User: The target is a BetI-type transcriptional repressor C-terminal domain-containing protein from an Actinomycetota bacterium.

Target sequence: MRYLVEEDVAYQKVWLELQALAWSQPGLRERVARVHGEWRGVLLEAFERARVEHSIDIPVGVLVTLVTTFNEGVILNRASGISDGHAELLEWIERWLGDGDRGAQ

Starting binder sequence: SEEEEEIDEIIDEAKEVIGGLPTLKILLFINSVFDDDDDEEEELIKIIEVQRKKFEKIAEPIAKYLGIRLN

A model of the two together, with the target as the first chain:
Amino acid sequence: MRYLVEEDVAYQKVWLELQALAWSQPGLRERVARVHGEWRGVLLEAFERARVEHSIDIPVGVLVTLVTTFNEGVILNRASGISDGHAELLEWIERWLGDGDRGAQ
Amino acid sequence: SEEEEEIDEIIDEAKEVIGGLPTLKILLFINSVFDDDDDEEEELIKIIEVQRKKFEKIAEPIAKYLGIRLN
């Protein structure tokens, strides 16, 4: 799980600066969104396989959005030296997925 | 224009890294959560390391364009 919240500081700087620049440049914004959408498709396929194989009753789109949004939020917070709650939330997500029964929540 | 071509090239060169590293890390997360396969985990880690090396080769050109320092 540390792979989502650790390392690659140089990568994280580039990613954040590109997104900040995309905020002000519509053409770059469109390109960044396209790249994100392509990789989202890869994640949808991976999560769908895991969902079926392990009989998880959670919509794939929800899982992908949760994990990707959490990862980007971690990157943003880390840029300010904030890591409060990240490990705890990740552990909660792991338990929730391992529970496998959204009705029991 | 020349600036547009540089941005296109930076996005093209970084496309594999900008989307790939987060995706590979999330694939590791999927494998970890479902406690699936140690061999798959090791293979994903090796692929991630290859992607990190690719990023290192293009990081300075991208950082210079963006006006940032990587350290």

Reply: Every structure and outcome here is computed, and none is measured in an experiment.

User: Is predicted binding worse or better with L21→R in the binder's first helix?

Reply: Worse. L21 rests against the target's Y11, whereas the mutant cannot be placed on the target with confidence. A charged side chain may be a poor replacement for that nonpolar contact.

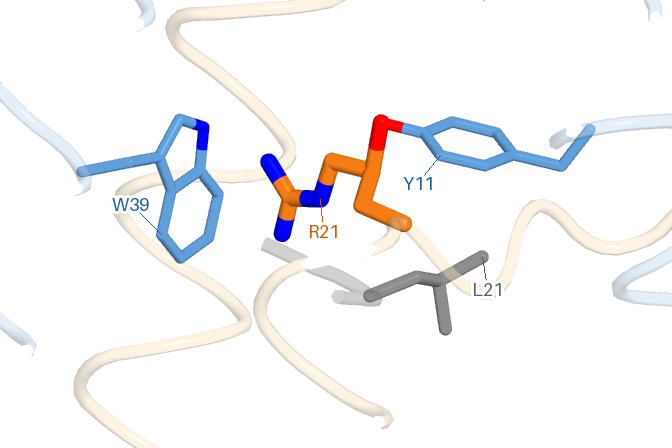
L21→R with target Y11 and W39, showing the old side chain in gray, the new in orange and target residues in blue. Each close-up shows one of several predicted models, with close polar atoms joined by dashes; only those that persist from model to model count as bonds in the text.

User: What is the verdict on L27→V in the same helix: a help, a hindrance or neither?

Reply: A large hindrance to predicted binding. L27 only grazes the target's A46, yet valine leaves no reliable model of the complex. So light a contact does not explain the loss, though valine's weaker preference for helices could contribute.

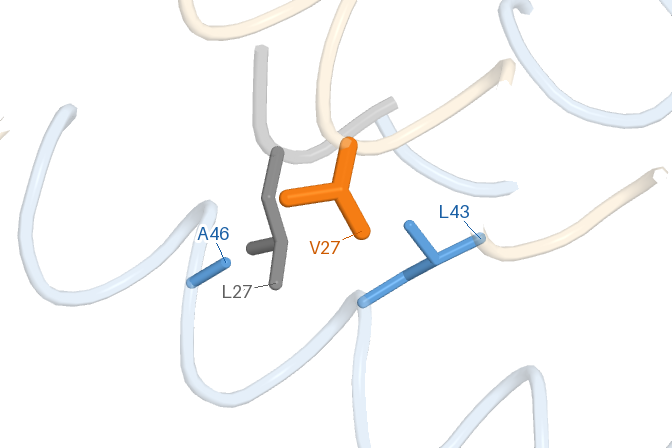
L27→V with target L43 and A46.

User: If R69→D goes into the binder's C-terminal loop, is the modelled complex more or less stable?

Reply: More stable, so this mutant becomes the parent sequence. Both residues hydrogen-bond to the target's K13 through the backbone. Elsewhere, binder L21 gains contact with target D8, while binder I45 leaves target Y3. These shifts offer no clear explanation, but a negative charge may suit the neighborhood of K13.

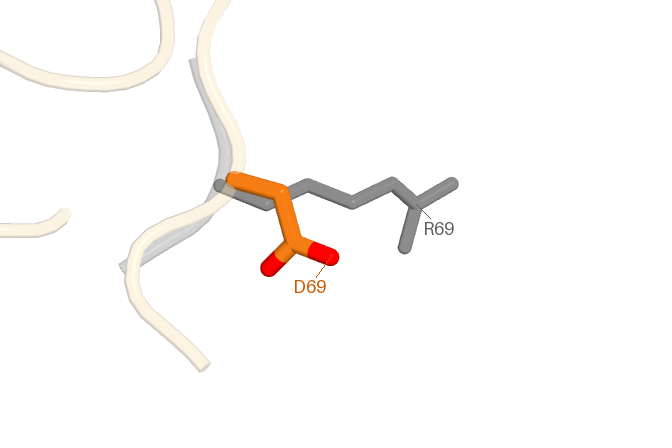
R69→D, with no target residue near enough to be drawn.

User: Does combining D69→E and L70→Q in that loop enhance predicted binding?

Reply: No, it greatly reduces it. In the parent sequence, D69 bonds to the target's K13 and L70 lies against its A10, but the mutant's placement is uncertain. Losing a hydrophobic leucine may matter, although the two substitutions cannot be judged separately.

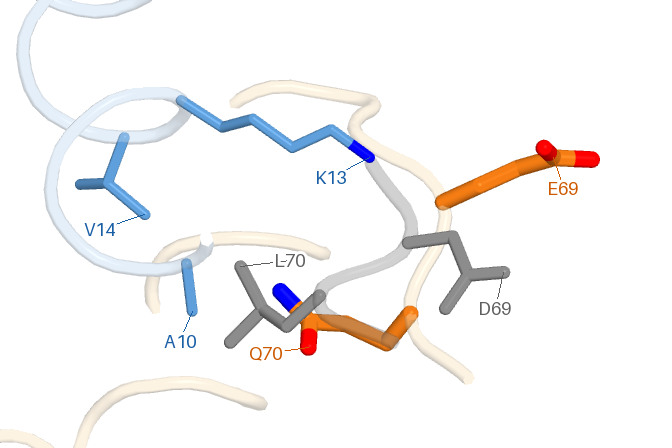
D69→E and L70→Q with target A10, K13 and V14.

User: I need predicted binding at least as good as the parent sequence's. Does I26→F in the first helix clear that bar?

Reply: No, it falls far short. I26 sits in a largely hydrophobic pocket formed by the target's L4, L43, V67 and T68. Phenylalanine yields no dependable binding arrangement, perhaps because this parent sequence cannot accommodate the larger ring.

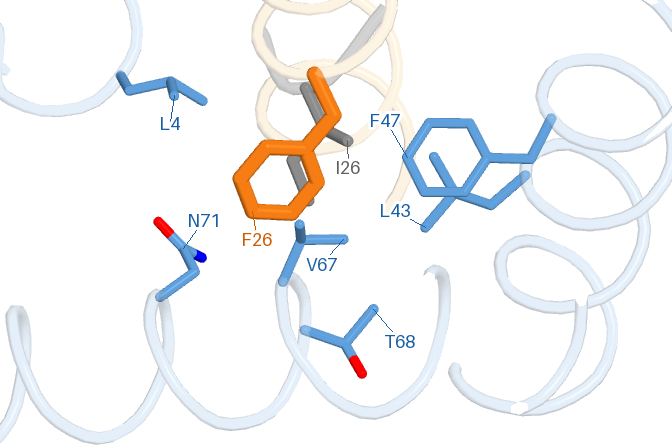
I26→F with target L4, L43, F47, V67, T68 and N71.

User: Is predicted binding worse or better with K15→L and P22→G, both in the first helix?

Reply: Much better, and both substitutions enter the parent sequence. K15 touches only the target's V35, while leucine nestles among W15, L18, R31, V32 and V35, a mostly nonpolar patch that should suit it. G22 keeps little of proline's contact with target Y11, but may let the helix settle differently. Either change could be responsible, or both.

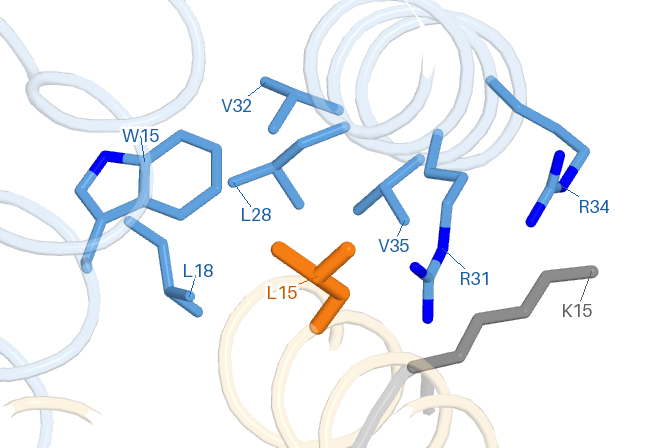
K15→L with target W15, L18, R31, V32 and V35.

User: Is T23→W, in the same helix, a help, a hindrance or neither?

Reply: A hindrance to predicted binding. T23 lies against the target's V42 and L43. Tryptophan keeps V42 and reaches W39 but loses L43, and the hydrogen bond from binder D35 to target H54 disappears. The site may be too tight for such a bulky ring.

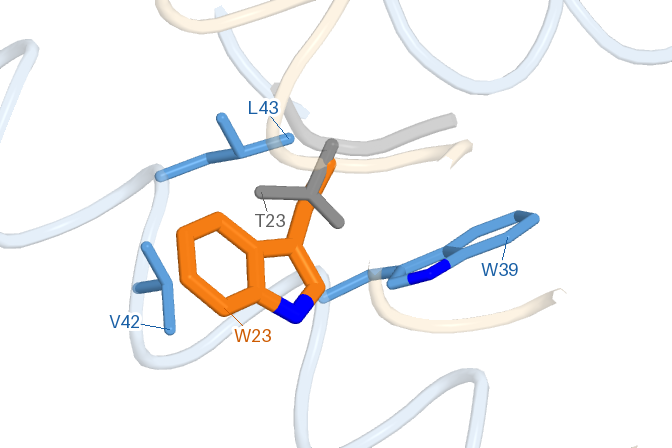
T23→W with target W39, V42 and L43.

User: With L21→I in the binder, is the modelled complex more or less stable?

Reply: About equally stable, so L21 stays. Isoleucine leans on the target's Y11 just as leucine does. Together with the arginine result, this suggests that nonpolar character matters more here than exact shape.

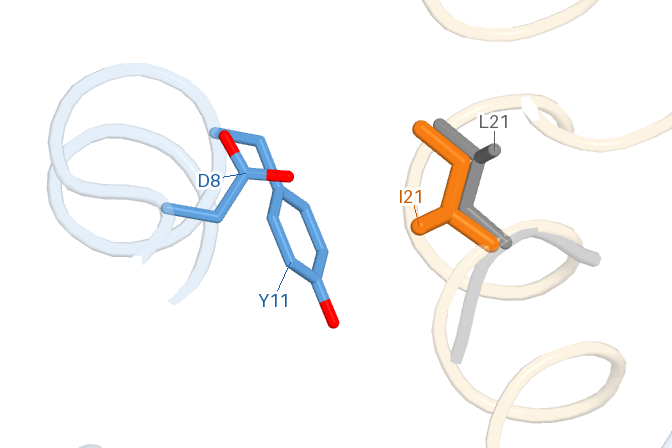
L21→I with target D8 and Y11.

User: Does the I26→E mutant enhance predicted binding?

Reply: No, it reduces it. Glutamate still touches the target's L43 and V67 but loses isoleucine's contact with T68. Burying a charge in this pocket probably costs more than is recovered by the salt bridge that forms between binder K25 and target D8.

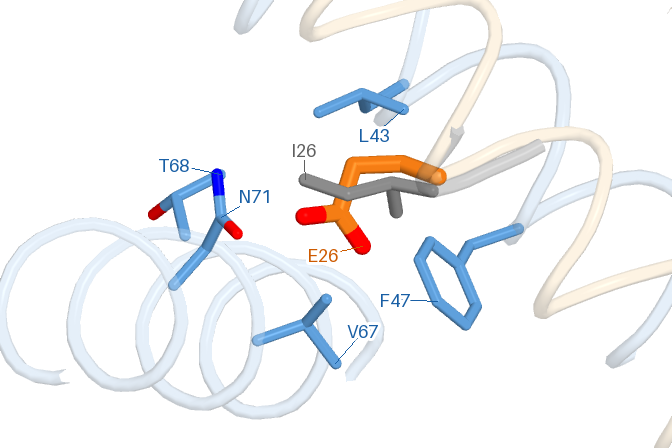
I26→E with target L43, F47, V67, T68 and N71.

User: Does D8→N, early in the binder's first helix, at least equal the parent sequence in predicted binding?

Reply: Yes, it roughly matches it, though it is not adopted. The binder's D8 forms a salt bridge and a backbone hydrogen bond with the target's R31. Asparagine keeps the backbone bond and replaces the bridge with another hydrogen bond, so a neutral polar partner seems sufficient.

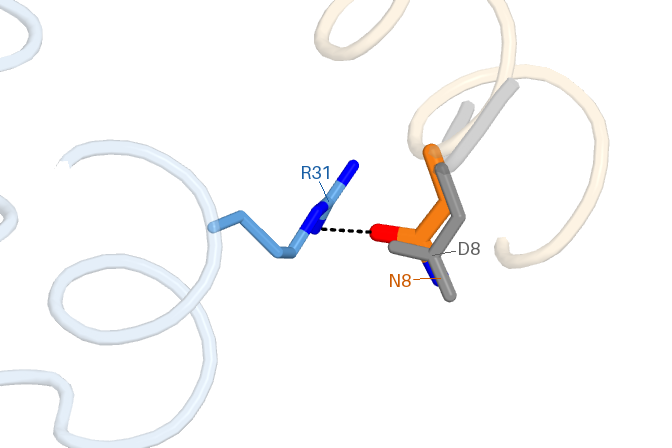
D8→N with target R31.

User: Is predicted binding worse or better with V33→E in the first helix and L70→D in the loop?

Reply: Worse. V33 rests on the target's L97, whereas glutamate sits against its E94, bringing negative charges together. L70 covers target A10, K13 and V14, while aspartate makes no lasting contact. Each substitution trades nonpolar packing for a charge, and either could account for the loss.

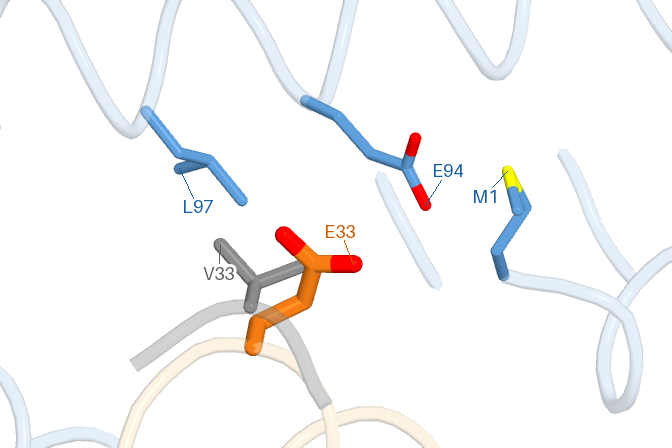
V33→E with target M1, E94 and L97.

User: What is the verdict on D12→E in the first helix?

Reply: Neither a help nor a hindrance to predicted binding, so D12 stays. Both acids form a salt bridge with the target's R31, whose flexible side chain can presumably adjust to the extra length.

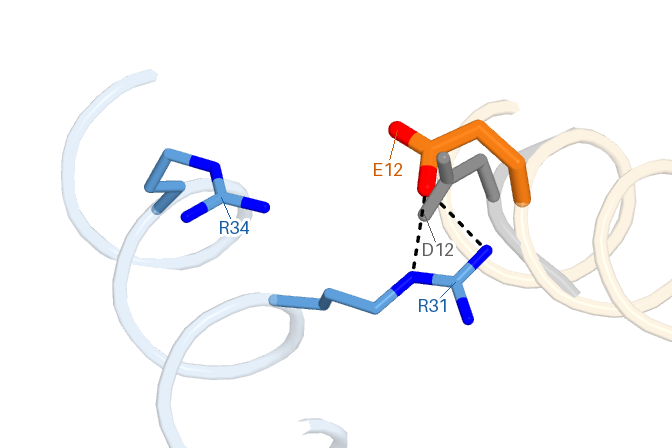
D12→E with target R31 and R34.

User: If R52→K and I62→L go into the binder's second helix, is the modelled complex more or less stable?

Reply: About equally stable, and neither is kept. R52's salt bridge with the target's D8 fades to a glancing contact, as does I62's packing against its V14. Binder L66 also leaves target L18. That these losses cost so little suggests the contacts are secondary.

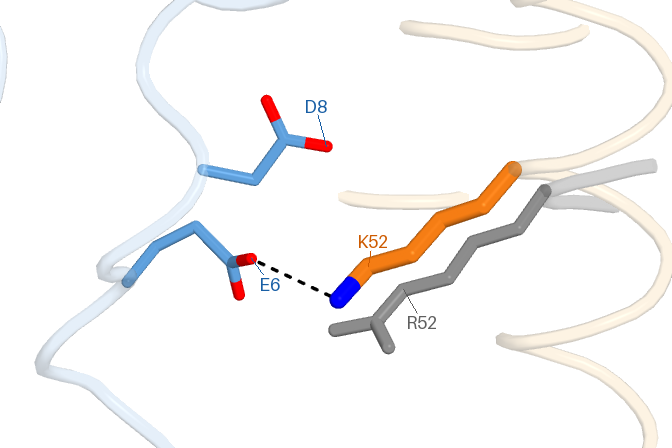
R52→K with target E6 and D8.

User: Does I26→F enhance predicted binding now that the parent sequence carries L15 and G22?

Reply: Yes, it enhances it, and F26 joins the parent sequence. Isoleucine touches the target's L43, V67 and T68. The ring gives up T68 but adds L4, W39 and N71, apparently filling the pocket more fully. Binder I18, L27 and I30 also gain contact with target W39, V42 and L43, respectively.

The same substitution fares far worse alongside K15 and P22, so its value depends on its neighbors. G22, about one helical turn away, may give the ring room to settle, but its effect cannot be separated from that of L15.

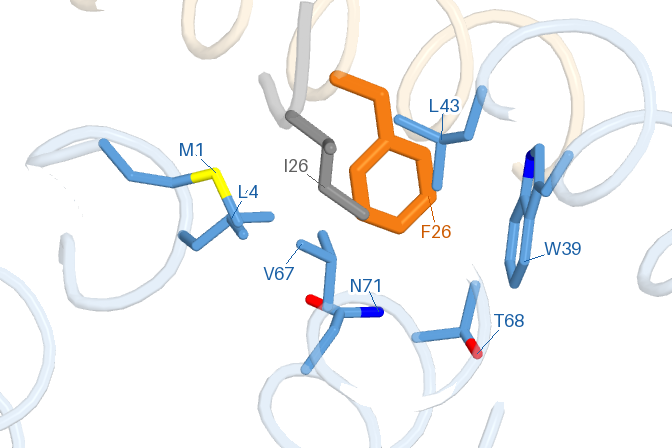
I26→F with target L4, W39, L43, V67, T68 and N71.

User: Does pairing D8→N with F29→W in the first helix keep predicted binding at least at the parent sequence's level?

Reply: Yes, it about matches it, and the parent sequence stands. N8 again swaps the salt bridge with target R31 for a hydrogen bond. F29 lies among the target's M1, V67, L90, E94 and L97. Tryptophan loses M1, adds L4, F47 and I93, and hydrogen-bonds to E94. The site seems to have room for either ring, but the extra contacts bring this pair no clear gain.

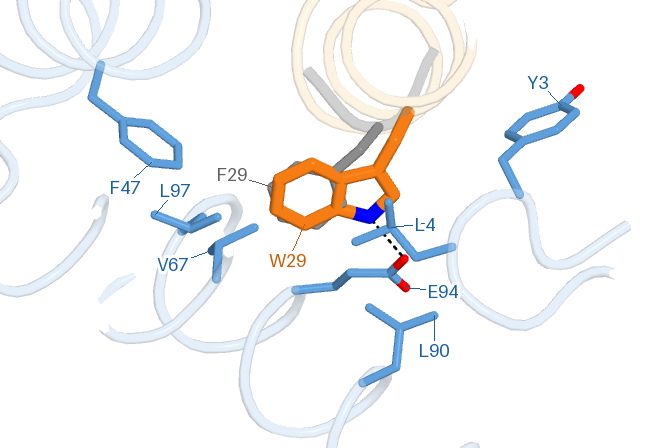
F29→W with target L4, F47, V67, L90, E94 and L97.

User: Is predicted binding worse or better with I11→M and F26→W in that helix?

Reply: Much worse. Methionine shifts position 11 from the target's R31 to its L18 and L28. W26 reaches target F70 and L90 and hydrogen-bonds to N71, but loses W39. Meanwhile binder I18, F29 and I30 part from target W39, V67 and L43, respectively. An oversized ring may be displacing its neighbors, though methionine could share the blame.

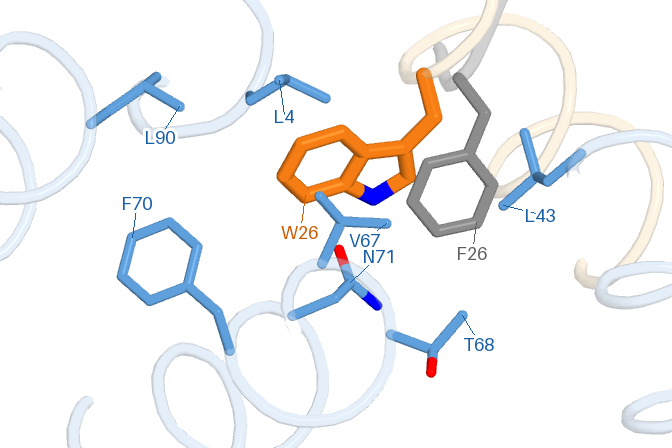
F26→W with target L4, L43, V67, F70, N71 and L90.

User: Is I30→L, also in the first helix, a help, a hindrance or neither?

Reply: Neither, as far as predicted binding goes, so I30 stays. Both side chains sit against the target's L43, A46 and F47, a hydrophobic patch that appears to accept either shape.

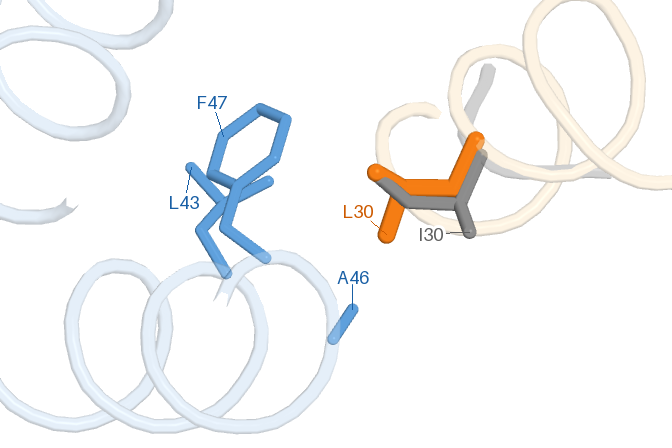
I30→L with target L43, A46 and F47.

User: With I18→V in the same helix, is the modelled complex more or less stable?

Reply: Far less stable. I18 fits among the target's Y11, V14, W15 and W39, while valine, one carbon smaller, reaches only Y11 and W15. Binder I30, I45 and I68 also lose contacts, suggesting that a full fit in this aromatic pocket helps seat the whole binder.

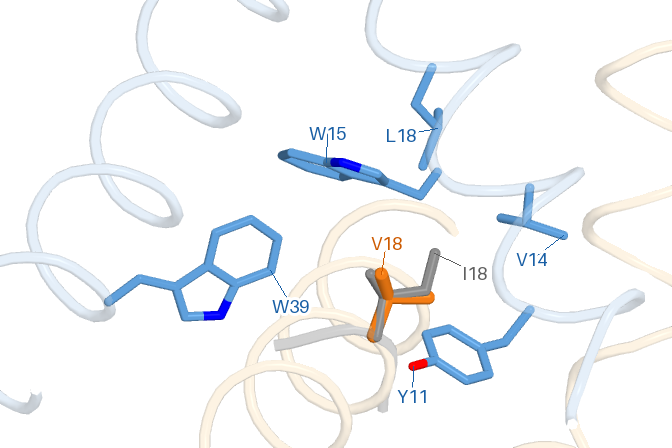
I18→V with target Y11, V14, W15, L18 and W39.

User: Does the binder mutant with L15→I and F26→I enhance predicted binding?

Reply: No, it sharply reduces it. I15 keeps the target's V35 and gains V32, but loses W15, L18 and R31. I26 returns to target L43, V67 and T68, giving up L4, W39 and N71. Undoing the favorable F26 probably explains part of the drop, and isoleucine's branching near the backbone may fit position 15 poorly, but their shares are unknown.

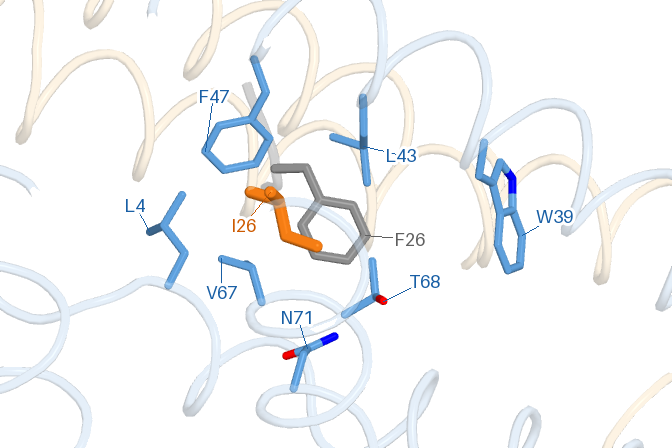
F26→I with target L4, W39, L43, V67, T68 and N71.

User: Which design is best overall?

Reply: The one carrying K15→L, P22→G, I26→F and R69→D. Its modelled interface is confident, and its predicted binding is far better than the starting design's.

Final sequence: SEEEEEIDEIIDEALEVIGGLGTLKFLLFINSVFDDDDDEEEELIKIIEVQRKKFEKIAEPIAKYLGIDLN

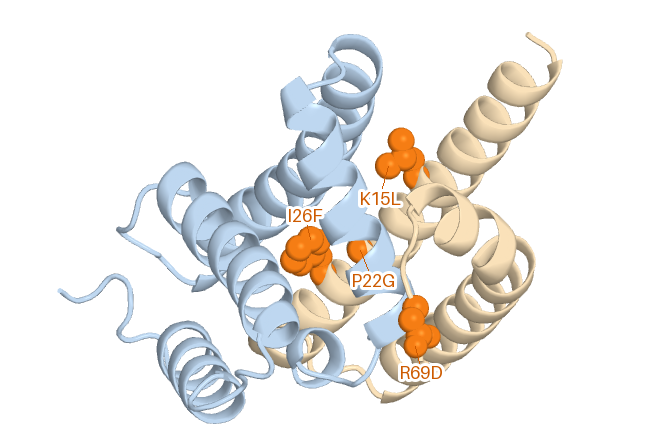
The final complex, with the target pale blue, the binder pale orange and side chains that differ from the start as orange spheres.

User: What does this target want from a binder?

Reply: The predictions favor closely fitted hydrophobic side chains along the binder's first helix. That means leucine at 15 against target W15, L18 and V35, isoleucine at 18 among target Y11, W15 and W39, and phenylalanine at 26 against target L4, L43 and V67, provided L15 and G22 accompany it. They favor keeping leucine at 27 and an aromatic at 29, while 21 and 30 accept leucine or isoleucine.

Polar positions look more forgiving. Target R31 accepts aspartate or asparagine at binder position 8 and either acid at 12, and aspartate is preferred to arginine at 69, near target K13.

The predictions argue against arginine at 21, glutamate at 26, tryptophan at 23, and valine at 18 or 27. On the weaker evidence of paired substitutions, they also disfavor tryptophan at 26, isoleucine at 15, an acid at 33 beside target E94, and polar replacements for the binder's L70.